# Variants of a minibinder against ribosomal protein S18-alanine N-acetyltransferase

The target is ribosomal protein S18-alanine N-acetyltransferase from Gammaproteobacteria.

Target sequence: MSQPNDGVEPQLRAARAADLPILQVLEALFPGDRLSPRQLRHHLGNPHAVMRVIETDYTLAGYSLLLTRSGSHAGRLYSIAVAPAFRGQGLGKRLLDDVAAQARARGCRELRLEVREDNETAIRLYRNYGFSLLERRPSYYQDGTDALRFRLDIASG

Starting binder sequence: DIAAALQALFRRAARLPSADGRQRGFYIGFVLSFISPEEYDSLSPEDKRLYDRFRRIARELRRRRQ

Structure prediction before any mutation:
């Protein structure tokens, strides 16, 4: 039975180049179609990418990557990860709250994402947060695994 | 592959200048969240000493943020 971290407020901030070595480790936790080190570096300088980290206890505990596109009101949550040692503390929800806020600030009215059908932890996070399943994309990933597409309305007030 | 990535991160922290103590602590703190007793026991004596030193540095940096 785990003890939640009850007194320290996690902090959200923009990712920076010095975070890349940690972000590469976080990406290695996901099977298959993960971001390469080159792609991570690219998105750090990409004006249409919003890469954020969450810090707690003097270290990096997770990150998110939101992609936007001019002329679109849909932001794409491309990546979200919480390091195993920091799971169970609500940090996934904190990252999603931050992603939604960043997307709204950029004029997005909704968030969309694709997730591997076998990623039960992420699917549970998204459903509990309020994402709705849109469709299943057959053989979406390189290994033939289906993707589930989810949507969240962030314009409602 | 995760073990190799963690070792590379640990060695990168070891090469940082002393002026970068906060960044060093960030890297070591992250590595410490993954390493098991078995993984620690499999390190060379030199790597164990280096890892132990950075563990103390990270702990000290956490106290000073108080």
């Amino acid at each position: 039975m785990s003890q939640p971290n009850d007194g320290v407020e996690p902090q959200l901030r923009a990712a920076r180049a010095a975070d890349l070595p940690i972000l590469q480790v976080l990406e290695a936790l996901f099977p298959g179609d993960r971001l390469s080190p080159r792609q991570l570096r690219h998105h750090l300088g990409n004006p249409h990418a919003v890469m954020r980290v969450i810090e707690t206890d003097y270290t990096l505990a997770g990150y998110s990557l939101l992609l936007t596109r001019s002329g679109s009101h849909a932001g794409r949550l491309y990546s979200i990860a919480v390091a195993p040692a920091f799971r169970g503390q609500g940090l996934g929800k904190r990252l999603l709250d931050d992603v939604a806020a960043q997307a709204r600030a950029r004029g997005c009215r909704e968030l969309r994402l694709e997730v591997r059908e076998d990623n039960e932890t992420a699917i549970r996070l998204y459903r509990n947060y309020g994402f709705s399943l849109l469709e299943r994309r057959p053989s979406y990933y390189q290994d033939g695994t289906d993707a589930l597409r989810f949507r969240l309305d962030i314009a409602s007030g | 592959d995760i073990a190799a990535a963690l070792q590379a991160l640990f060695r990168r922290a070891a090469r940082l200048p002393s002026a970068d103590g906060r960044q060093r602590g960030f890297y070591i703190g992250f590595v410490l969240s993954f390493i098991s007793p078995e993984e620690y026991d499999s390190l060379s004596p030199e790597d164990k000493r280096l890892y132990d030193r950075f563990r103390r540095i990270a702990r000290e940096l956490r106290r000073r943020r108080q």

All structures and changes in binding described here are computed predictions, not laboratory measurements.

Variant 1. The binder receives p.Phe26Glu, p.Tyr27Phe, p.Leu61Phe and p.Arg65His. Phe26 lies against target Glu55, Tyr58 and Thr59, with a backbone hydrogen bond to Thr59. Tyr27 hydrogen-bonds to the backbone of target Ala18 and rests on Pro21 and Ile22. Arg65 grazes target Tyr58, and Leu61 has no consistent partner. The variant ranks worse than the starting sequence, which remains the working design. No reliable binding mode emerges. Losing the Tyr27 hydroxyl and placing an acid near target Glu55 are both plausible causes.

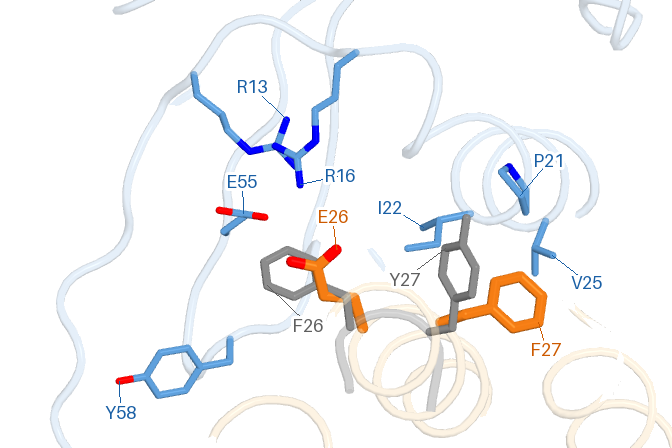
Binder edits p.Phe26Glu and p.Tyr27Phe, with old side chains in gray, new ones in orange, and target residues including Pro21, Ile22, Glu55 and Tyr58 in blue. Only one of the repeated predictions is pictured each time, with dashes for its possible hydrogen bonds; the text follows the consensus of the predictions, so the two can differ.

Variant 2. The edits are p.Arg22Glu, p.Gln23Val, p.Ser33Gly and p.Arg62Val. Of these binder residues, only Ser33 makes a firm contact, with target Phe86. Gln23 brushes target Arg16 and Ala18, and Arg62 brushes Tyr58. The predicted effect is negative, and the variant is dropped. Its placement on the target is uncertain. Glycine may give up the Phe86 contact and loosen the binder's second helix, although the other edits could contribute.

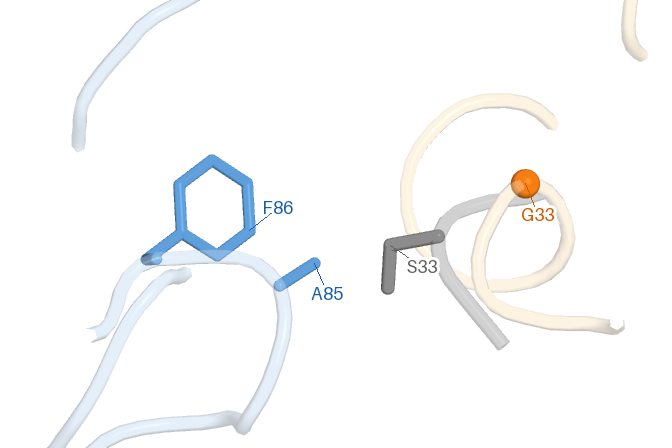
Binder edit p.Ser33Gly near target Ala85 and Phe86, overlaid on the earlier design's pose.

Variant 3. This variant combines p.Leu9Tyr, p.Arg22Leu, p.Tyr27Phe and p.Phe30Met. In the binder's first helix, Leu9 covers target Pro21, Ile22 and Val25, next to Tyr27 and its bond to Ala18. Phe30 contacts target Ile22, Val25, Leu26 and Ala83 and has a backbone hydrogen bond to Thr59, while Arg22 has no regular partner. The combination is expected to reduce affinity and is not kept. The complex cannot be modelled with confidence, perhaps because three side chains fitted around target Ile22 change at once.

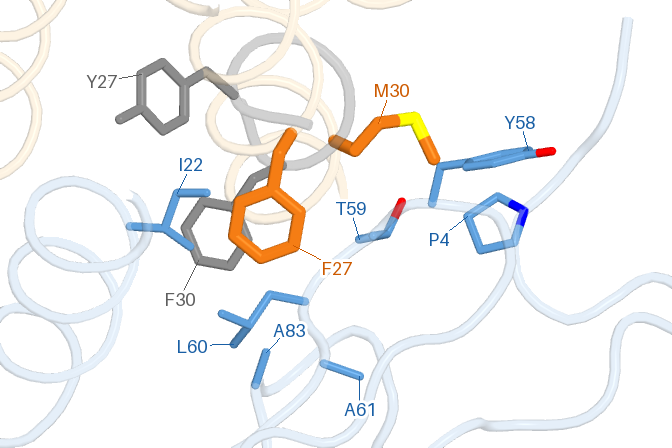
Binder edits p.Phe30Met and p.Tyr27Phe, with target residues including Ile22, Thr59, Leu60 and Ala83.

Variant 4. Here the binder carries p.Ile2Lys, p.Phe26Tyr, p.Tyr27Phe and p.Arg62Lys. Ile2 leans on target Leu29, Phe26 lines the stretch from Glu55 to Thr59, Tyr27 bonds to Ala18, and Arg62 just reaches Tyr58. The set is predicted to be harmful and is discarded. No dependable pose is found. Moving a hydroxyl from position 27 to 26 looks conservative, but hydrogen bonds depend on exact geometry, and a lysine may also be a poor partner for target Leu29.

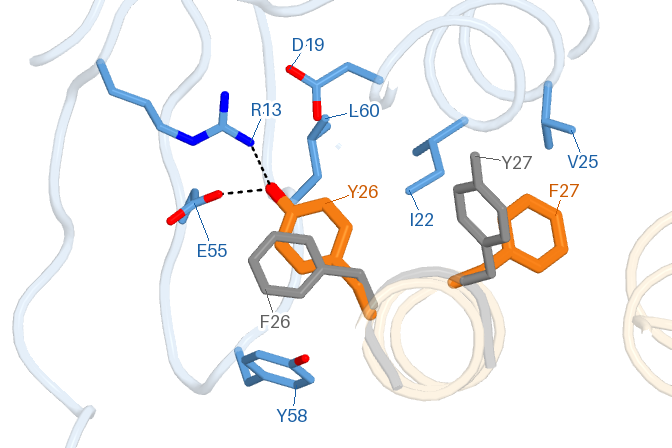
Binder edits p.Phe26Tyr and p.Tyr27Phe, with target residues including Ile22, Glu55, Tyr58 and Leu60.

Variant 5. Among p.Gln7Val, p.Ala8Glu, p.Arg22Pro and p.Tyr27Phe, only the last alters a binder residue with steady contacts, those to target Ala18, Pro21 and Ile22. The variant ranks worse, leaving the working design unchanged. Its docking is unresolved. The missing hydroxyl is again a suspect, though proline could also distort the second helix.

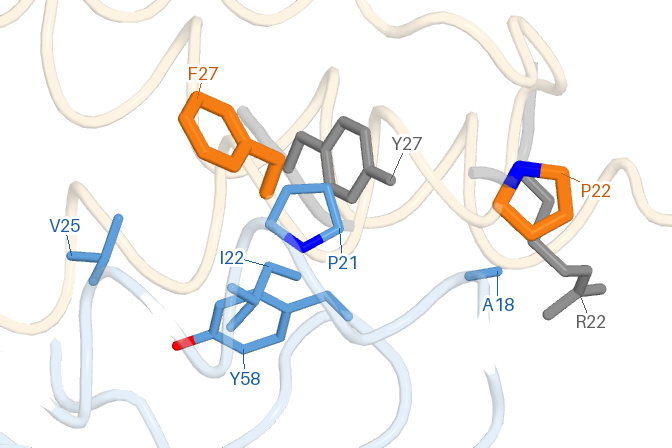
Binder edits p.Tyr27Phe and p.Arg22Pro, with target Ala18, Pro21, Ile22, Val25 and Tyr58.

Variant 6. The edits p.Leu6Val, p.Tyr27Gly and p.Phe30Leu shrink three binder residues that touch the target helix running through Ile22 and Val25. They come with p.Leu61Met, at a position without a stable contact. Together they are expected to reduce affinity, and none is retained. The prediction settles on no clear pose. Removing two aromatic rings probably leaves much of this hydrophobic patch uncovered.

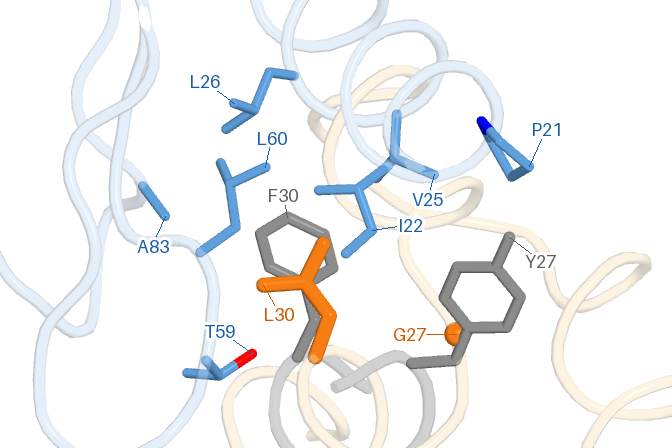
Binder edits p.Phe30Leu and p.Tyr27Gly, overlaid on the earlier design's pose, with target residues including Pro21, Ile22, Val25 and Leu26.

Variant 7. The binder receives p.Ala5Leu, p.Phe10Met, p.Arg22Lys and p.Phe26Arg. Ala5 touches target Val25 and Phe26 lies against Glu55, Tyr58 and Thr59, whereas Phe10 and Arg22 have no lasting contacts. The variant ranks better and becomes the working design. Leu5 reaches target Gln24 as well as Val25, and Arg26 forms a salt bridge with Glu55, despite the like charges of target Arg13 and Arg16 nearby. Met10 and Lys22 stay unengaged.

Elsewhere, binder Ile2 gains target Ala28, Phe34 gains Val25, and Gln23 bonds to the Ala18 backbone. Binder Tyr27 loses Pro21, and Phe30 loses Ala83 and its bond to Thr59. The salt bridge and added packing may outweigh these losses, but no single edit can be credited.

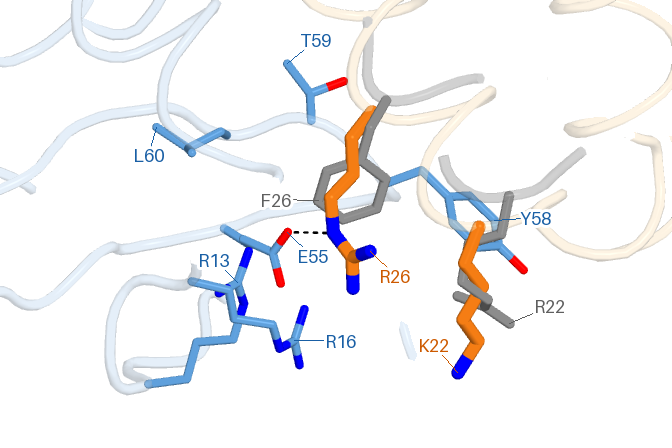
Binder edits p.Phe26Arg and p.Arg22Lys, with target residues including Arg13, Arg16, Glu55 and Tyr58.

Variant 8. The edits are p.Leu5Val, p.Arg12Ala, p.Phe30Val and p.Ser33Glu. Binder Leu5 contacts target Gln24 and Val25, Arg12 contacts Pro21, Phe30 contacts Ile22, Val25 and Leu26, and Ser33 contacts Phe86. The predicted effect is strongly negative, so the working design stands. No credible complex results. Three side chains become shorter, probably thinning the packing, and valine is also a weak helix former.

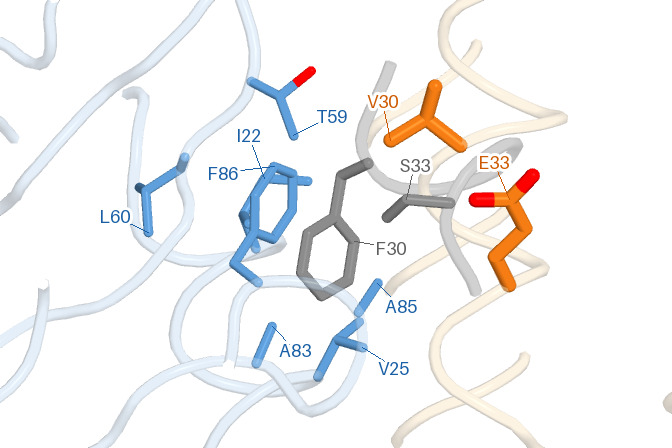
Binder edits p.Phe30Val and p.Ser33Glu, with target residues including Ile22, Val25, Ala85 and Phe86.

Variant 9. A single edit, p.Gly25Lys, adds a side chain where the binder's second helix only skims target Tyr58. It is expected to enhance affinity and is carried forward. Lys25 now rests against Tyr58. Its long aliphatic stem can cover an aromatic ring while the charge stays in solvent, and replacing glycine may also steady the helix.

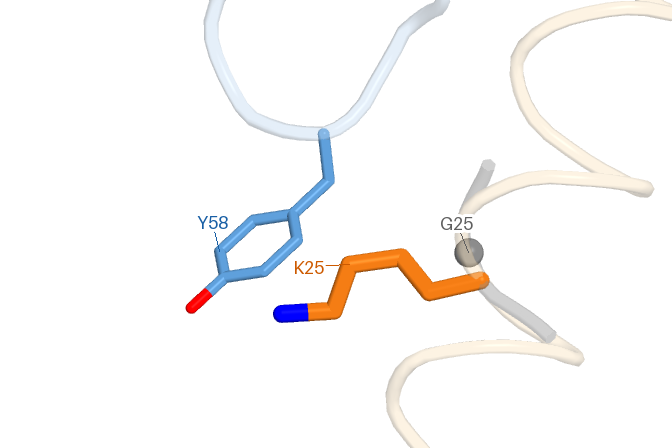
Binder edit p.Gly25Lys beside target Tyr58.

Variant 10. This variant combines p.Asp1Thr, p.Leu5Gln, p.Lys22Tyr and p.Phe30Leu. In the working design, Asp1 grazes target Arg34, Leu5 covers Gln24 and Val25, Lys22 now lies on Tyr58, and Phe30 sits on Ile22, Val25 and Leu26. The variant ranks far worse and is set aside. With no trustworthy pose, the cause is unclear, but a polar residue at position 5 and a smaller one at 30 could both weaken the hydrophobic cover of target Val25.

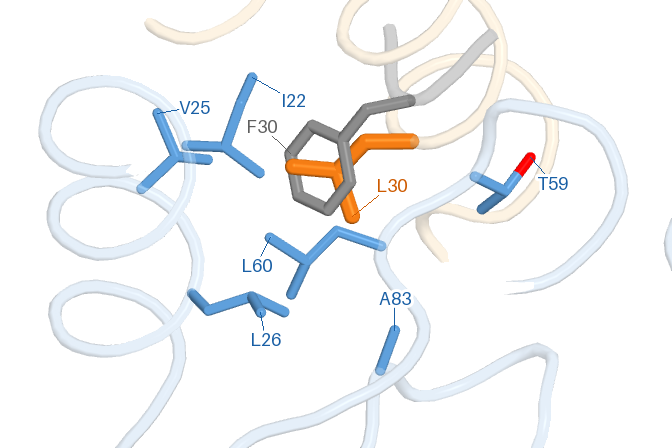
Binder edit p.Phe30Leu, with target residues including Ile22, Val25 and Leu26.

Variant 11. The binder carries p.Leu5Val, p.Lys25Tyr, p.Arg26Trp and p.Arg65Asn. Leu5 touches target Gln24 and Val25, and Lys25 and Arg26 both touch Tyr58. Arg26 and Arg65 form salt bridges with target Glu55 and Asp57, respectively. The edits are predicted to be very harmful and are not adopted. The binder no longer has a well-defined position. Neither salt bridge can survive, and two large rings may crowd target Tyr58.

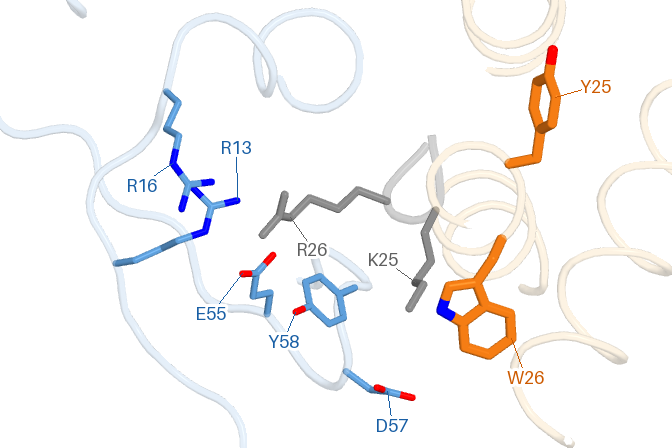
Binder edits p.Arg26Trp and p.Lys25Tyr, overlaid on the earlier design's pose, with target residues including Glu55, Asp57 and Tyr58.

Variant 12. The only edit is p.Leu6Val, at a first-helix binder residue that leans on target Val25. The predicted effect is negative, and leucine stays. Val6 still touches Val25, so the contacts alone do not explain the result. A shorter, beta-branched side chain may pack less snugly or support the helix less well.

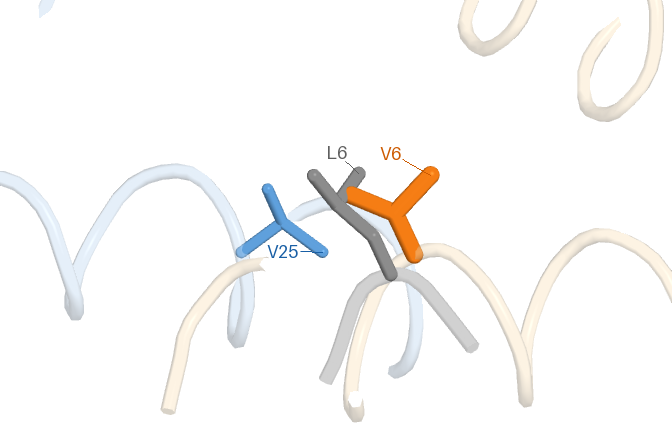
Binder edit p.Leu6Val beside target Val25.

Variant 13. The edits are p.Leu5Glu, p.Lys22Asp, p.Phe34Ala and p.Arg65Ala. Binder Leu5 meets target Gln24 and Val25, Lys22 meets Tyr58, Phe34 spans Val25, Leu29 and Pro84, and Arg65 pairs with Asp57. The variant is expected to reduce affinity sharply and is dropped. No convincing pose remains. Losing the Phe34 ring and the salt bridge could each matter, as could bringing an acid toward the target's Glu55 and Asp57.

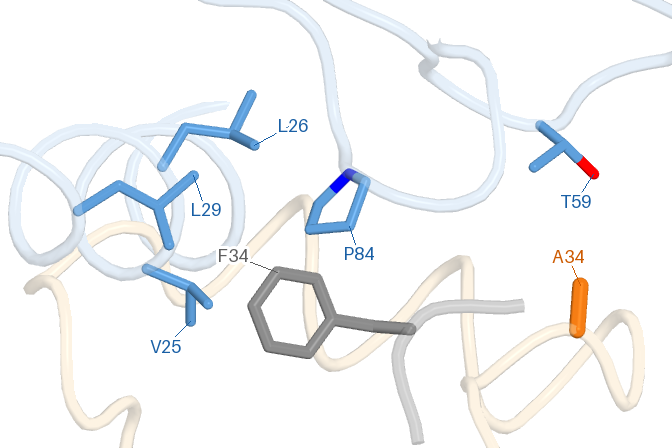
Binder edit p.Phe34Ala, overlaid on the earlier design's pose, with target residues including Val25, Leu29 and Pro84.

Variant 14. The edit p.Asp1Trp changes the binder's first residue, which has only a marginal contact with target Arg34. The variant ranks far worse, and Asp1 is kept. The predicted docking becomes unreliable, which so slight a contact does not readily explain. Aspartate might provide a useful attraction to Arg34 or stabilize the start of the first helix.

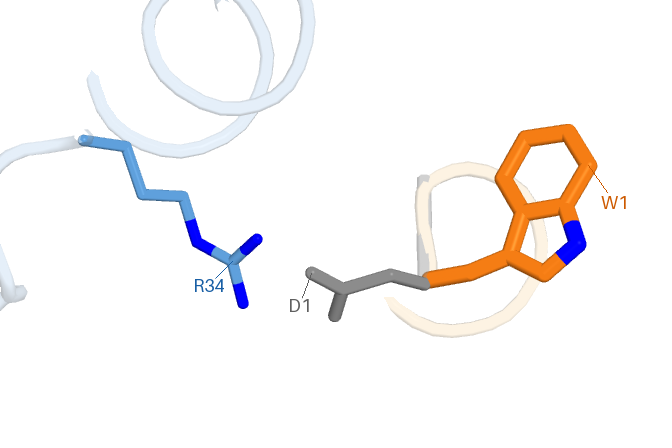
Binder edit p.Asp1Trp near target Arg34.

Variant 15. The edit p.Val31Ile adds one carbon to a second-helix binder residue that has no persistent target contact. It is predicted to be helpful and joins the working design. Ile31 has no steady partner on the target either. Any benefit is presumably indirect, perhaps through better internal packing next to binder Phe30.

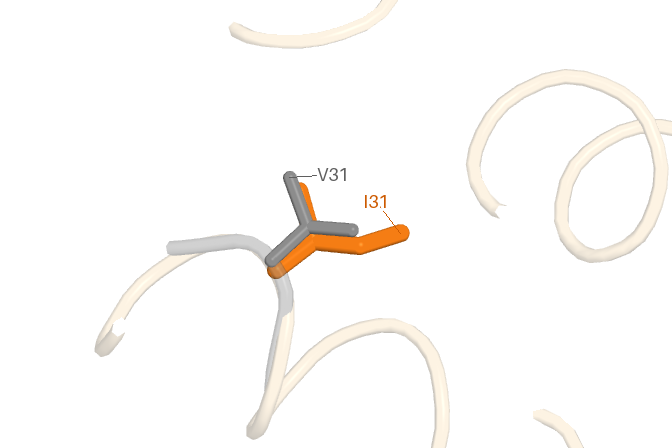
Binder edit p.Val31Ile, with no target residue close enough to be drawn.

Variant 16. Here p.Tyr27Phe appears alone. Binder Tyr27 hydrogen-bonds to the backbone of target Ala18 and rests on Ile22. The edit is expected to reduce affinity greatly and is rejected. No confident placement is obtained. Because only the hydroxyl is removed, its hydrogen bond probably anchors the binder. The same loss may have contributed in variants 1, 3, 4, 5 and 6.

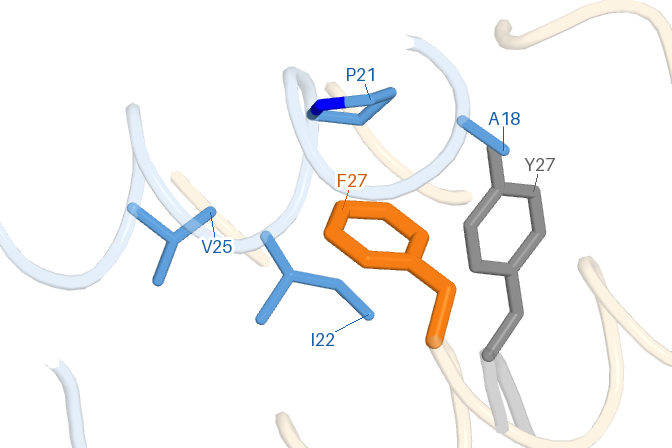
Binder edit p.Tyr27Phe, with target Ala18, Pro21, Ile22 and Val25.

Variant 17. The binder receives p.Leu5His, p.Leu9Arg, p.Arg26Lys and p.Phe30Ile. Leu5, Leu9 and Phe30 together cover target Pro21, Ile22, Gln24, Val25 and Leu26, while Arg26 pairs with Glu55 and touches Tyr58. The predicted effect is strongly negative, and the working design is unchanged. The binding mode is indeterminate. Lysine preserves the charge at position 26, so the likelier causes are polar groups on the hydrophobic patch and the missing Phe30 ring.

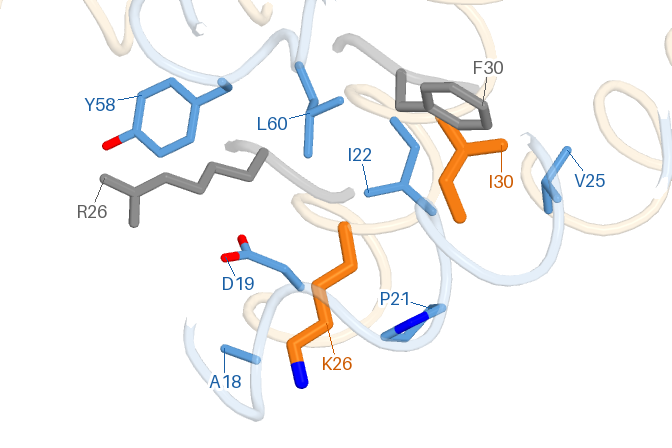
Binder edits p.Phe30Ile and p.Arg26Lys, with target residues including Pro21, Ile22, Val25 and Tyr58.

Variant 18. The edit p.Ile2Thr comes with three returns to the starting sequence: p.Leu5Ala, p.Lys25Gly and p.Arg26Phe. Binder Ile2 contacts target Val25, Ala28 and Leu29, Leu5 contacts Gln24 and Val25, and Lys25 contacts Tyr58. Arg26 touches Tyr58 and pairs with Glu55, close to target Arg13 and Arg16. The variant ranks better and becomes the working design.

Thr2 hydrogen-bonds to the backbone of target Ala28, Ala5 keeps both contacts, and Gly25 only skims Tyr58. Phe26 nestles among target Ile22, Glu55, Tyr58, Thr59 and Leu60, and both it and Phe30 form backbone hydrogen bonds to Thr59. Binder Leu9 regains target Val25 as Leu6 loses it. The new bonds, broader packing and relief of charge repulsion may outweigh the lost salt bridge and Lys25 contact, though the edits are not separated.

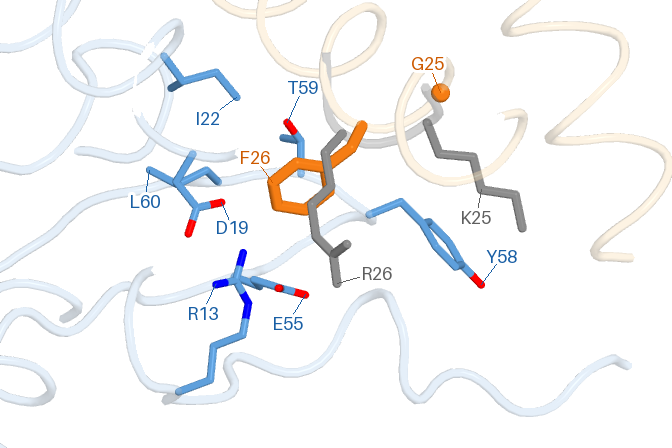
Binder edits p.Arg26Phe and p.Lys25Gly, with target residues including Ile22, Glu55, Tyr58, Thr59 and Leu60.

Variant 18 is the best design overall. It ranks far better than the starting design and has a confidently predicted interface. Its net edits are p.Ile2Thr, p.Phe10Met, p.Arg22Lys and p.Val31Ile.

Final binder sequence: DTAAALQALMRRAARLPSADGKQRGFYIGFILSFISPEEYDSLSPEDKRLYDRFRRIARELRRRRQ

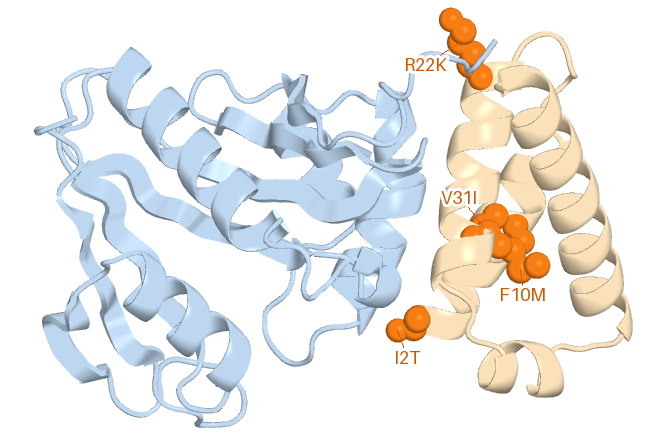
The final complex, with the target in pale blue, the binder in pale orange, and side chains that differ from the start as orange spheres.

The predictions favor a binder that covers the target's hydrophobic Pro21, Ile22, Val25, Leu26 and Leu29 and secures this packing with hydrogen bonds to the target backbone. The clearest requirement is tyrosine at binder position 27, bonded to target Ala18. Binder Leu9, Phe30 and Phe34 supply the nonpolar cover, while Arg12 and Ser33 flank it at target Pro21 and Phe86. Every replacement of these five ranks worse, though always alongside other edits.

At binder position 26, the best design places phenylalanine against target Ile22 and the strand near Thr59, and arginine paired with Glu55 is a workable alternative. Position 5 accepts alanine or leucine, and threonine at position 2 can bond to target Ala28. Lysine at binder position 25 is predicted to help on its own but is absent from the best design. Peripheral binder residues also count, with isoleucine preferred to valine at 31, leucine to valine at 6, and aspartate to tryptophan at 1.

Above all, the predictions argue against removing the binder's Tyr27 hydroxyl. With less certainty, they also disfavor shrinking Phe30 or Phe34, putting polar or charged side chains at positions 5 and 9, and placing acids near target Glu55 and Asp57.